An arginine projects from a helix at the binding site of this target, a MarR family DNA-binding transcriptional regulator from Alphaproteobacteria. It shares the site with other arginines, several valines and threonines, and a scattering of other residues.

Target sequence: MDKLHDLPGYLIRRLQQMAVSAFVTRAKAAGFDLTPVQYGSLATLAQRPGIDQATLAALVAYDRVTIGGVVGRLESRGYLARHVSEEDRRARLLTLTERGKSVLQTIQPAVRAAQTDMLAPLTREERAEFMRLMQKLTGTGKGGEDQDMAATLPETAG

Starting minibinder, 92 residues: MNRQDIYDFVQELARRSSPENDDFGDFYNAFHQYVGGELTDEQFAALLKKHLGLDDDGAAELIETIKDPQKQADFAEILQEFKEMLDYERSQ

Here is the predicted structure of the unmutated complex.
């Protein structure tokens, strides 16, 4: 019988819990009470203002009902606004308020620190390997940094 | 909403909840009142909008999900799992 602790699925669940805890701790210390999906929603709207809730849900990989509650909470806190679409009166388009933009800018150092906290038990070399393996498993890769590194790799004599 | 969506929904409610703003507890109570026949669809929708920030469409979709017997059972099971976890954490 496989022990629970030897199953990758169990370990992934534990890692998710650790990531959420690290994020919430750092966000709260920075003066914000945000969940990771609340943050992700604001960050997505910063890049793609004027999208509707269905599009936001797809981009953050959550179902529409969950994102509806996230949007409702963020709106009540003054971080985003909903507007009725002129083209489809049932569509509600989402934009960040000035307060939402300010929160997103202010929380960035805490978000970066939370990522470091989650990985704290790992050495620098282990962290690099862990990131590579996770990107391989999910089919994601680093953007231009990998391409830049490949283009600037020095020639070696040996 | 499939079972993973239901899990994600309940998990987010738990994560954003605190003693001062207990969205998880509010939904837990409203869910059981609704499935117990104590609330009409309209009354349940009003609680969903008031406590969870859902709009009319979101509340309607959630209610239709809960009317499905399998989805209702999934909600009940997952809500109980998170309730027990939160009770344990708060006792520590």

All structures and binding changes here are computed, and none is measured in the lab. Each variant makes one mutation in the binder and is compared with the reference, the best design so far.

What does Gln11His do to the predicted strength of the complex?

Prediction: It weakens it greatly. Gln11, in binder helix 1, has no steady contact with the target, yet with histidine there the binder cannot be placed reliably. The contacts do not explain the loss.

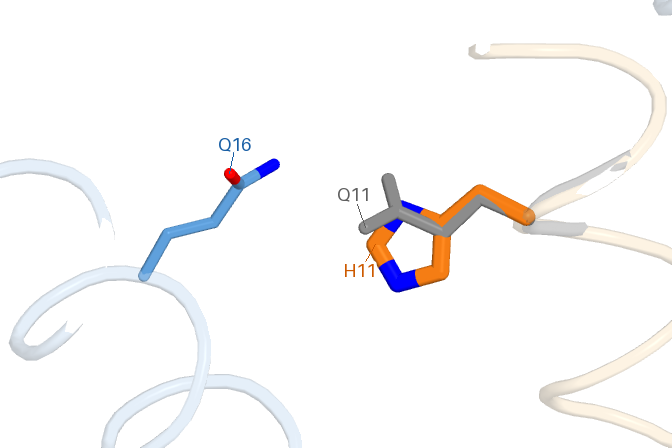
Gln11His laid onto the reference pose near target Gln16, with the old side chain gray, the new one orange and target residues blue. In every panel, a dashed line is a polar contact in that particular model; the discussion ignores those that don't recur across predictions.

Is Asp5Tyr bad news for modelled binding?

Prediction: Yes, very bad news. Asp5, in binder helix 1, rests against target Asp63 despite their shared negative charge. Tyrosine removes that apparent repulsion, but the variant has no dependable binding pose.

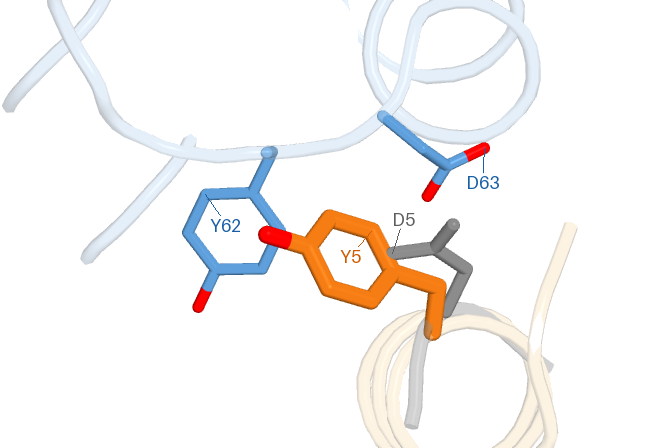
Asp5Tyr laid onto the reference pose, with target Tyr62 and Asp63.

If we make Glu61Phe, do we lose predicted affinity?

Prediction: Yes, it falls sharply. Glu61, in binder helix 4, forms a salt bridge with target Arg64 and lies against target Val65. With phenylalanine the docking becomes uncertain, perhaps because a bulky nonpolar ring suits this charged spot poorly.

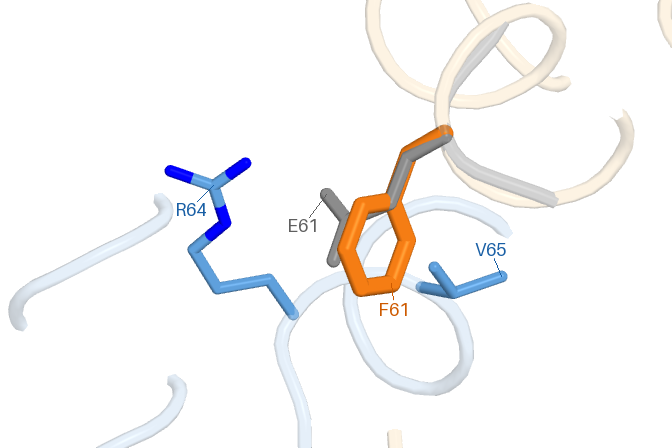
Glu61Phe laid onto the reference pose, with target Arg64 and Val65.

How does Leu52Glu rate as a change to expected binding?

Prediction: Very harmful, most likely. Both side chains, in binder helix 3, only graze target Gly69, so the contacts offer no explanation. A charge in place of leucine may disturb the binder's own packing.

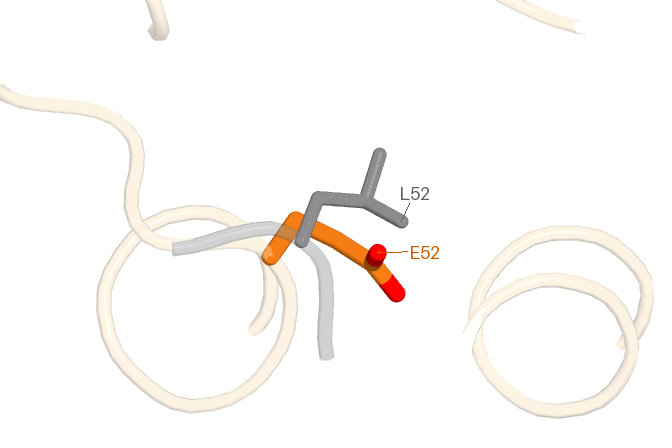
Leu52Glu, with no target residue near enough to draw.

Is Asp5Lys positive, negative or null for computed affinity?

Prediction: Strongly negative, most likely. Lysine could in principle attract target Asp63 where aspartate repels it, but no convincing complex emerges. Simple charge matching does not account for this position.

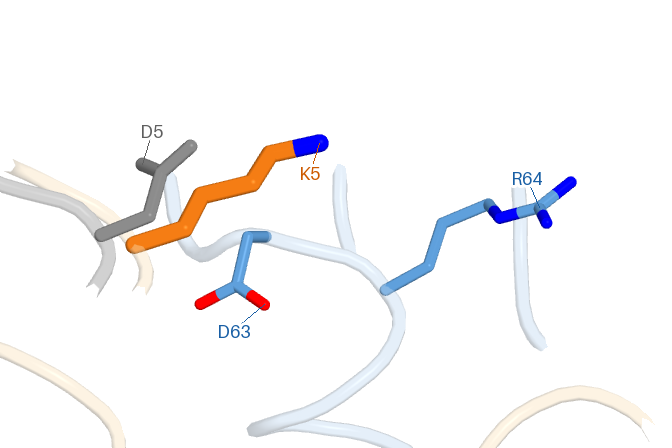
Asp5Lys laid onto the reference pose, with target Asp63 and Arg64.

If we introduce Glu61Asp, should we expect the binder to improve?

Prediction: No, expect no meaningful change. The shorter acid loses the salt bridge and only brushes target Arg64 and Val65. The bridge therefore seems dispensable, which suggests that phenylalanine's trouble is its bulk or lack of polarity. The reference keeps Glu61.

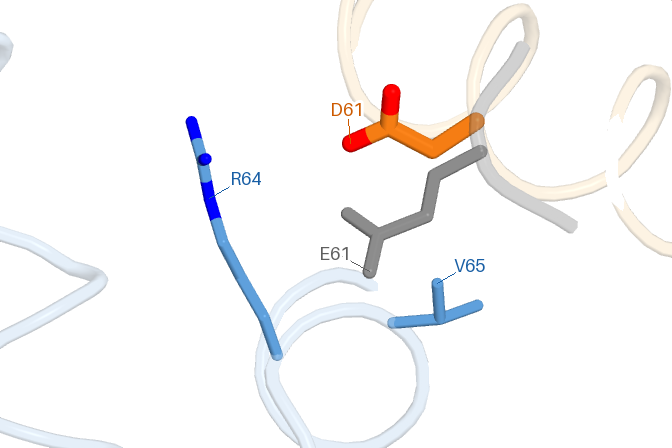
Glu61Asp, with target Arg64 and Val65.

What does Asp8Glu do to the modelled strength of the complex?

Prediction: It weakens it severely. Asp8, in binder helix 1, sits against target Tyr62. Glutamate keeps the charge but leaves the binder's placement in doubt, so its extra methylene may not fit.

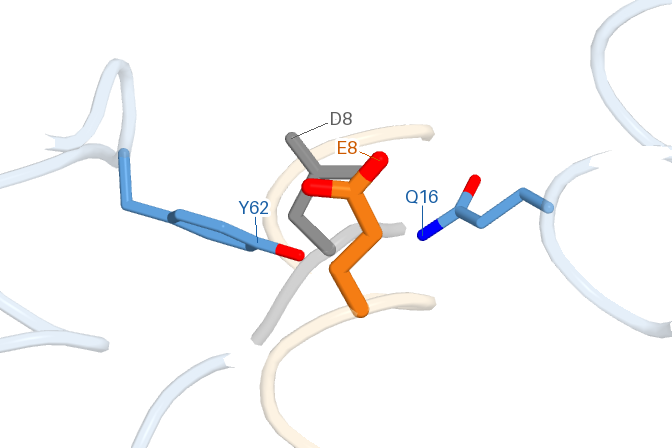
Asp8Glu, with target Gln16 and Tyr62.

Is Glu12Thr bad news for predicted binding?

Prediction: Yes, and by a wide margin. Glu12, in binder helix 1, hydrogen bonds to target Thr35 and nestles among target Thr35, Val37 and Val70. The variant has no reliable pose. Threonine is probably too short to reach these partners, and its branching is less favorable in a helix.

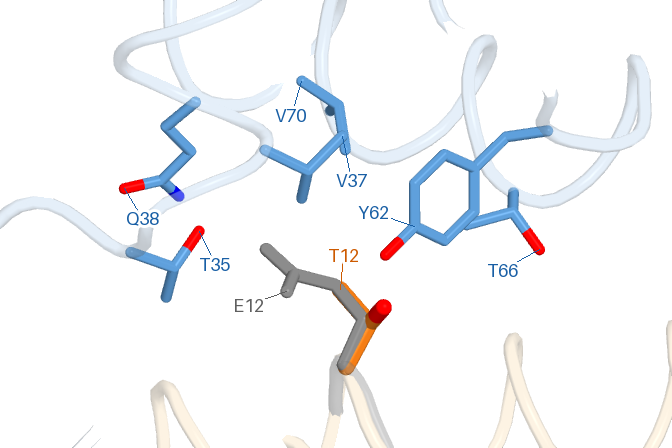
Glu12Thr laid onto the reference pose, with target residues including Thr35, Val37, Gln38 and Val70.

If we make Gly58Asn, do we lose computed affinity?

Prediction: No, we gain it. Gly58, in binder helix 4, hardly reaches target Val65. Asparagine supplies an amide that hydrogen bonds to target Gln53, the likely source of the gain, and binder Glu61 now also leans on target Arg64. This variant becomes the reference.

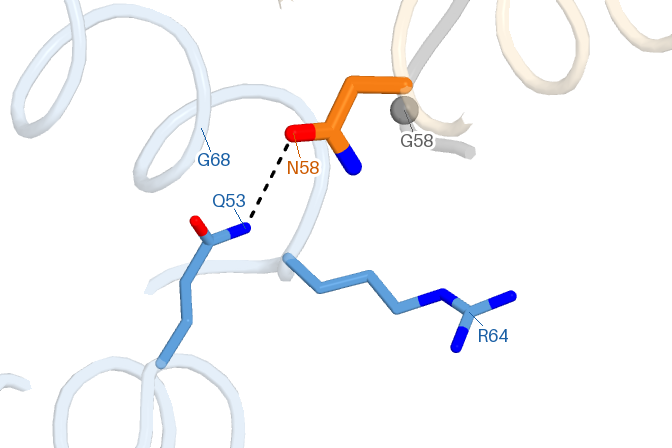
Gly58Asn, with target Gln53, Arg64 and Gly68.

How does Asp5Pro rate as a change to modelled binding?

Prediction: Very harmful, most likely. The contact with target Asp63 gives way to an uncertain pose. Proline can disrupt a helix, but tyrosine and lysine also fare badly here, suggesting a role for aspartate that the contacts do not reveal.

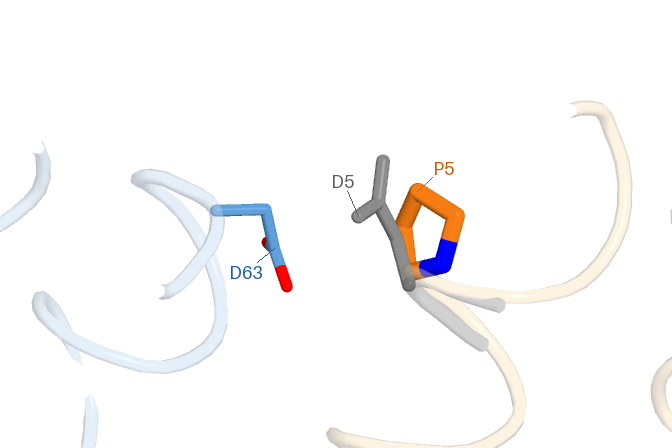
Asp5Pro laid onto the reference pose, with target Asp63.

Is Arg15Leu positive, negative or null for predicted affinity?

Prediction: Positive, most likely. Arg15, in binder helix 1, touches target Val20. Leucine keeps that contact and adds target Thr35, and a compact nonpolar side chain plausibly suits their methyl groups better. Binder Glu12 gains a hydrogen bond to target Gln38, although binder Met1 and Phe9 lose touch with target Asp63 and Thr66, respectively. Leu15 joins Asn58 in the reference.

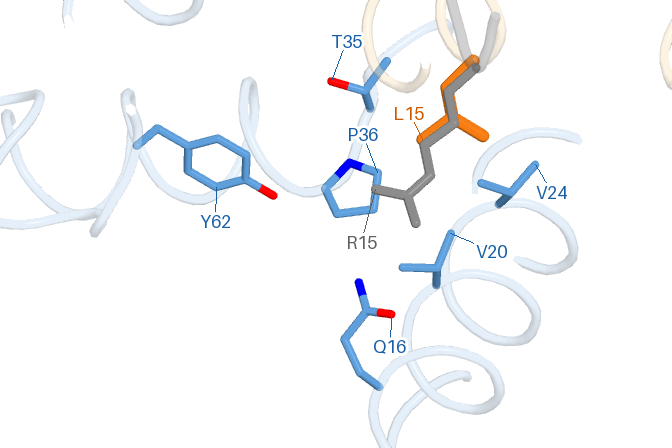
Arg15Leu, with target residues including Val20, Val24, Thr35 and Pro36.

If we introduce Asp23Tyr, should we expect the binder to improve?

Prediction: No, expect a steep decline. Asp23, in binder helix 2, forms a salt bridge with target Arg73. Tyrosine lies against that arginine and hydrogen bonds to it, while binder Arg16 loses its own packing there. A neutral contact seems a poor substitute for the charge pair.

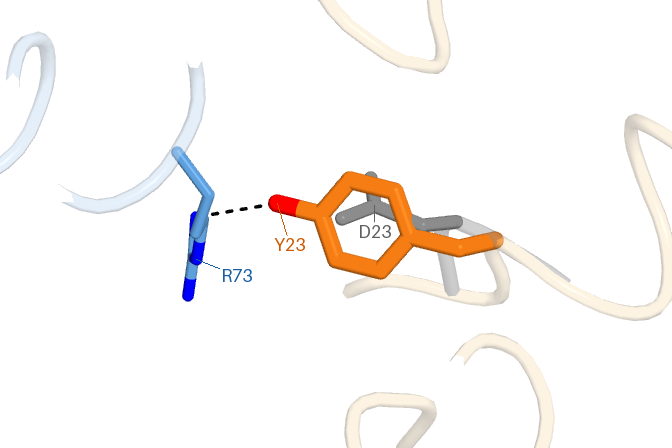
Asp23Tyr, with target Arg73.

What does Asp23Ile do to the computed strength of the complex?

Prediction: It weakens it greatly. Isoleucine's side chain offers target Arg73 neither a charge nor a hydrogen bond, and the binder no longer docks convincingly. As with tyrosine, the missing acid is the likely cause.

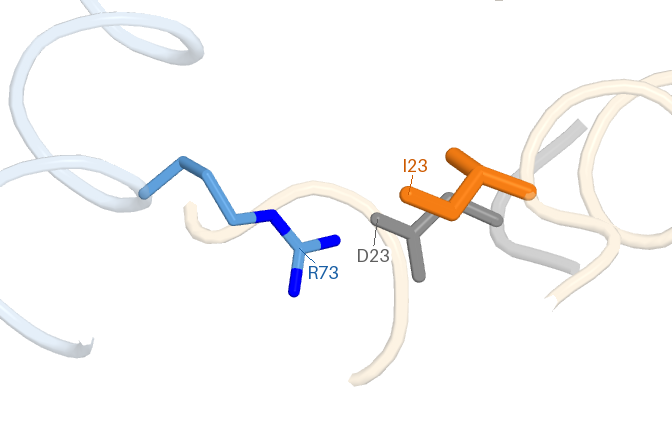
Asp23Ile, with target Arg73.

Is Arg16Asp bad news for expected binding?

Prediction: No, it is good news. Arg16, in binder helix 1, hydrogen bonds to the backbone of target Gly69 but holds a positive charge against target Arg73. Aspartate instead forms salt bridges with target Arg73 and Arg77, a hydrogen bond to Gln38 and a backbone hydrogen bond with Arg73, while resting on Thr35 and Arg73. Binder Phe9 also regains target Thr66. Turning repulsion into attraction appears to outweigh the nearby negative charge of target Asp33. Asp16 enters the reference.

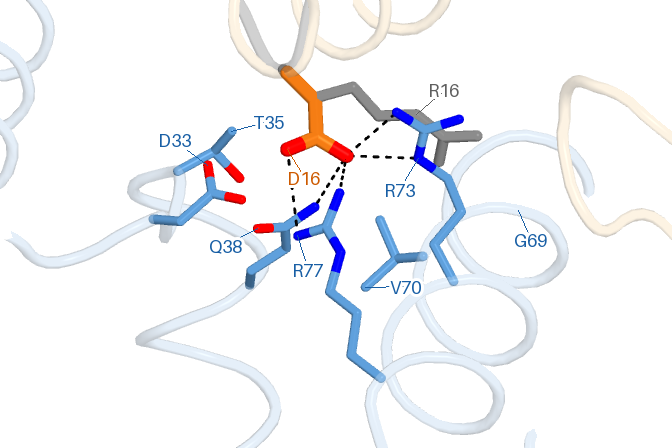
Arg16Asp, with target residues including Asp33, Gln38, Arg73 and Arg77.

If we make Asp8Asn, do we lose modelled affinity?

Prediction: No, it is roughly kept. Asparagine sits against target Tyr62 as aspartate does. Taken with the glutamate result, this suggests that length matters more than charge here. The reference keeps Asp8.

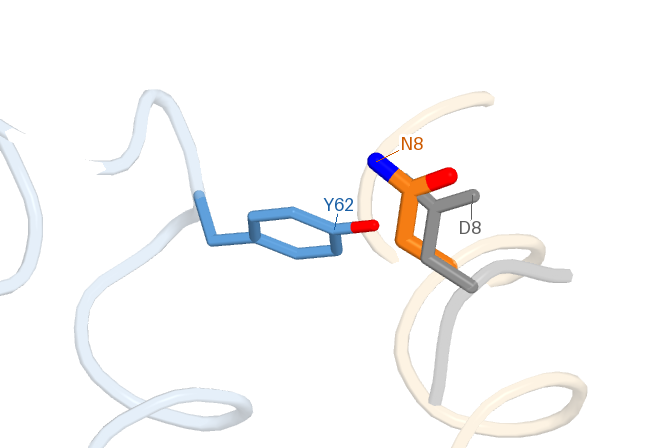
Asp8Asn, with target Tyr62.

The best design overall is Arg15Leu/Arg16Asp/Gly58Asn. It ranks far above the start, and its interface is predicted with confidence.

Final sequence: MNRQDIYDFVQELALDSSPENDDFGDFYNAFHQYVGGELTDEQFAALLKKHLGLDDDNAAELIETIKDPQKQADFAEILQEFKEMLDYERSQ

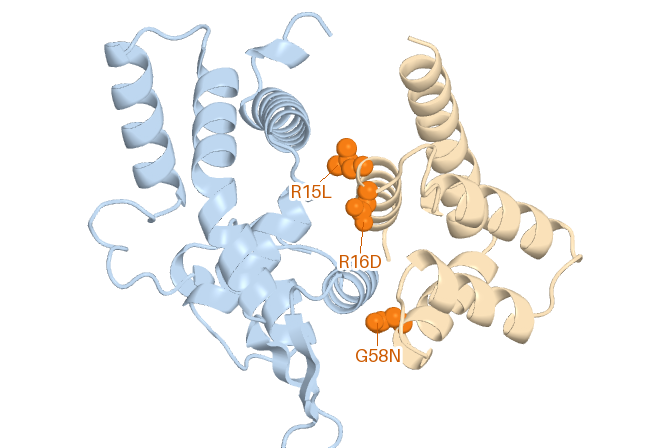
The whole final complex, with the target pale blue, the binder pale orange and the side chains that differ from the start as orange spheres.

The predictions favor a binder that meets this target's arginines with acids: Asp16 facing target Arg73 and Arg77, and Asp23 facing Arg73. Along binder helix 1, they favor a long acid at position 12 to reach target Thr35 and Gln38, leucine at 15 against target Val20, a short polar side chain at 8 beside target Tyr62, and aspartate at 5. In binder helix 4, they favor asparagine at 58 for target Gln53 and accept either acid at 61. Binder Met1, Phe9 and Leu62 cover target Val65, and binder Leu54 covers target Gly68, though no variant tests these positions.

The predictions argue against arginine at binder positions 15 and 16, losing the acid at 23, a longer side chain at 8, a short branched one at 12 and an aromatic ring at 61. They also favor leaving binder Asp5, Gln11 and Leu52 alone, since a residue that looks mismatched or idle at the interface can still be costly to replace.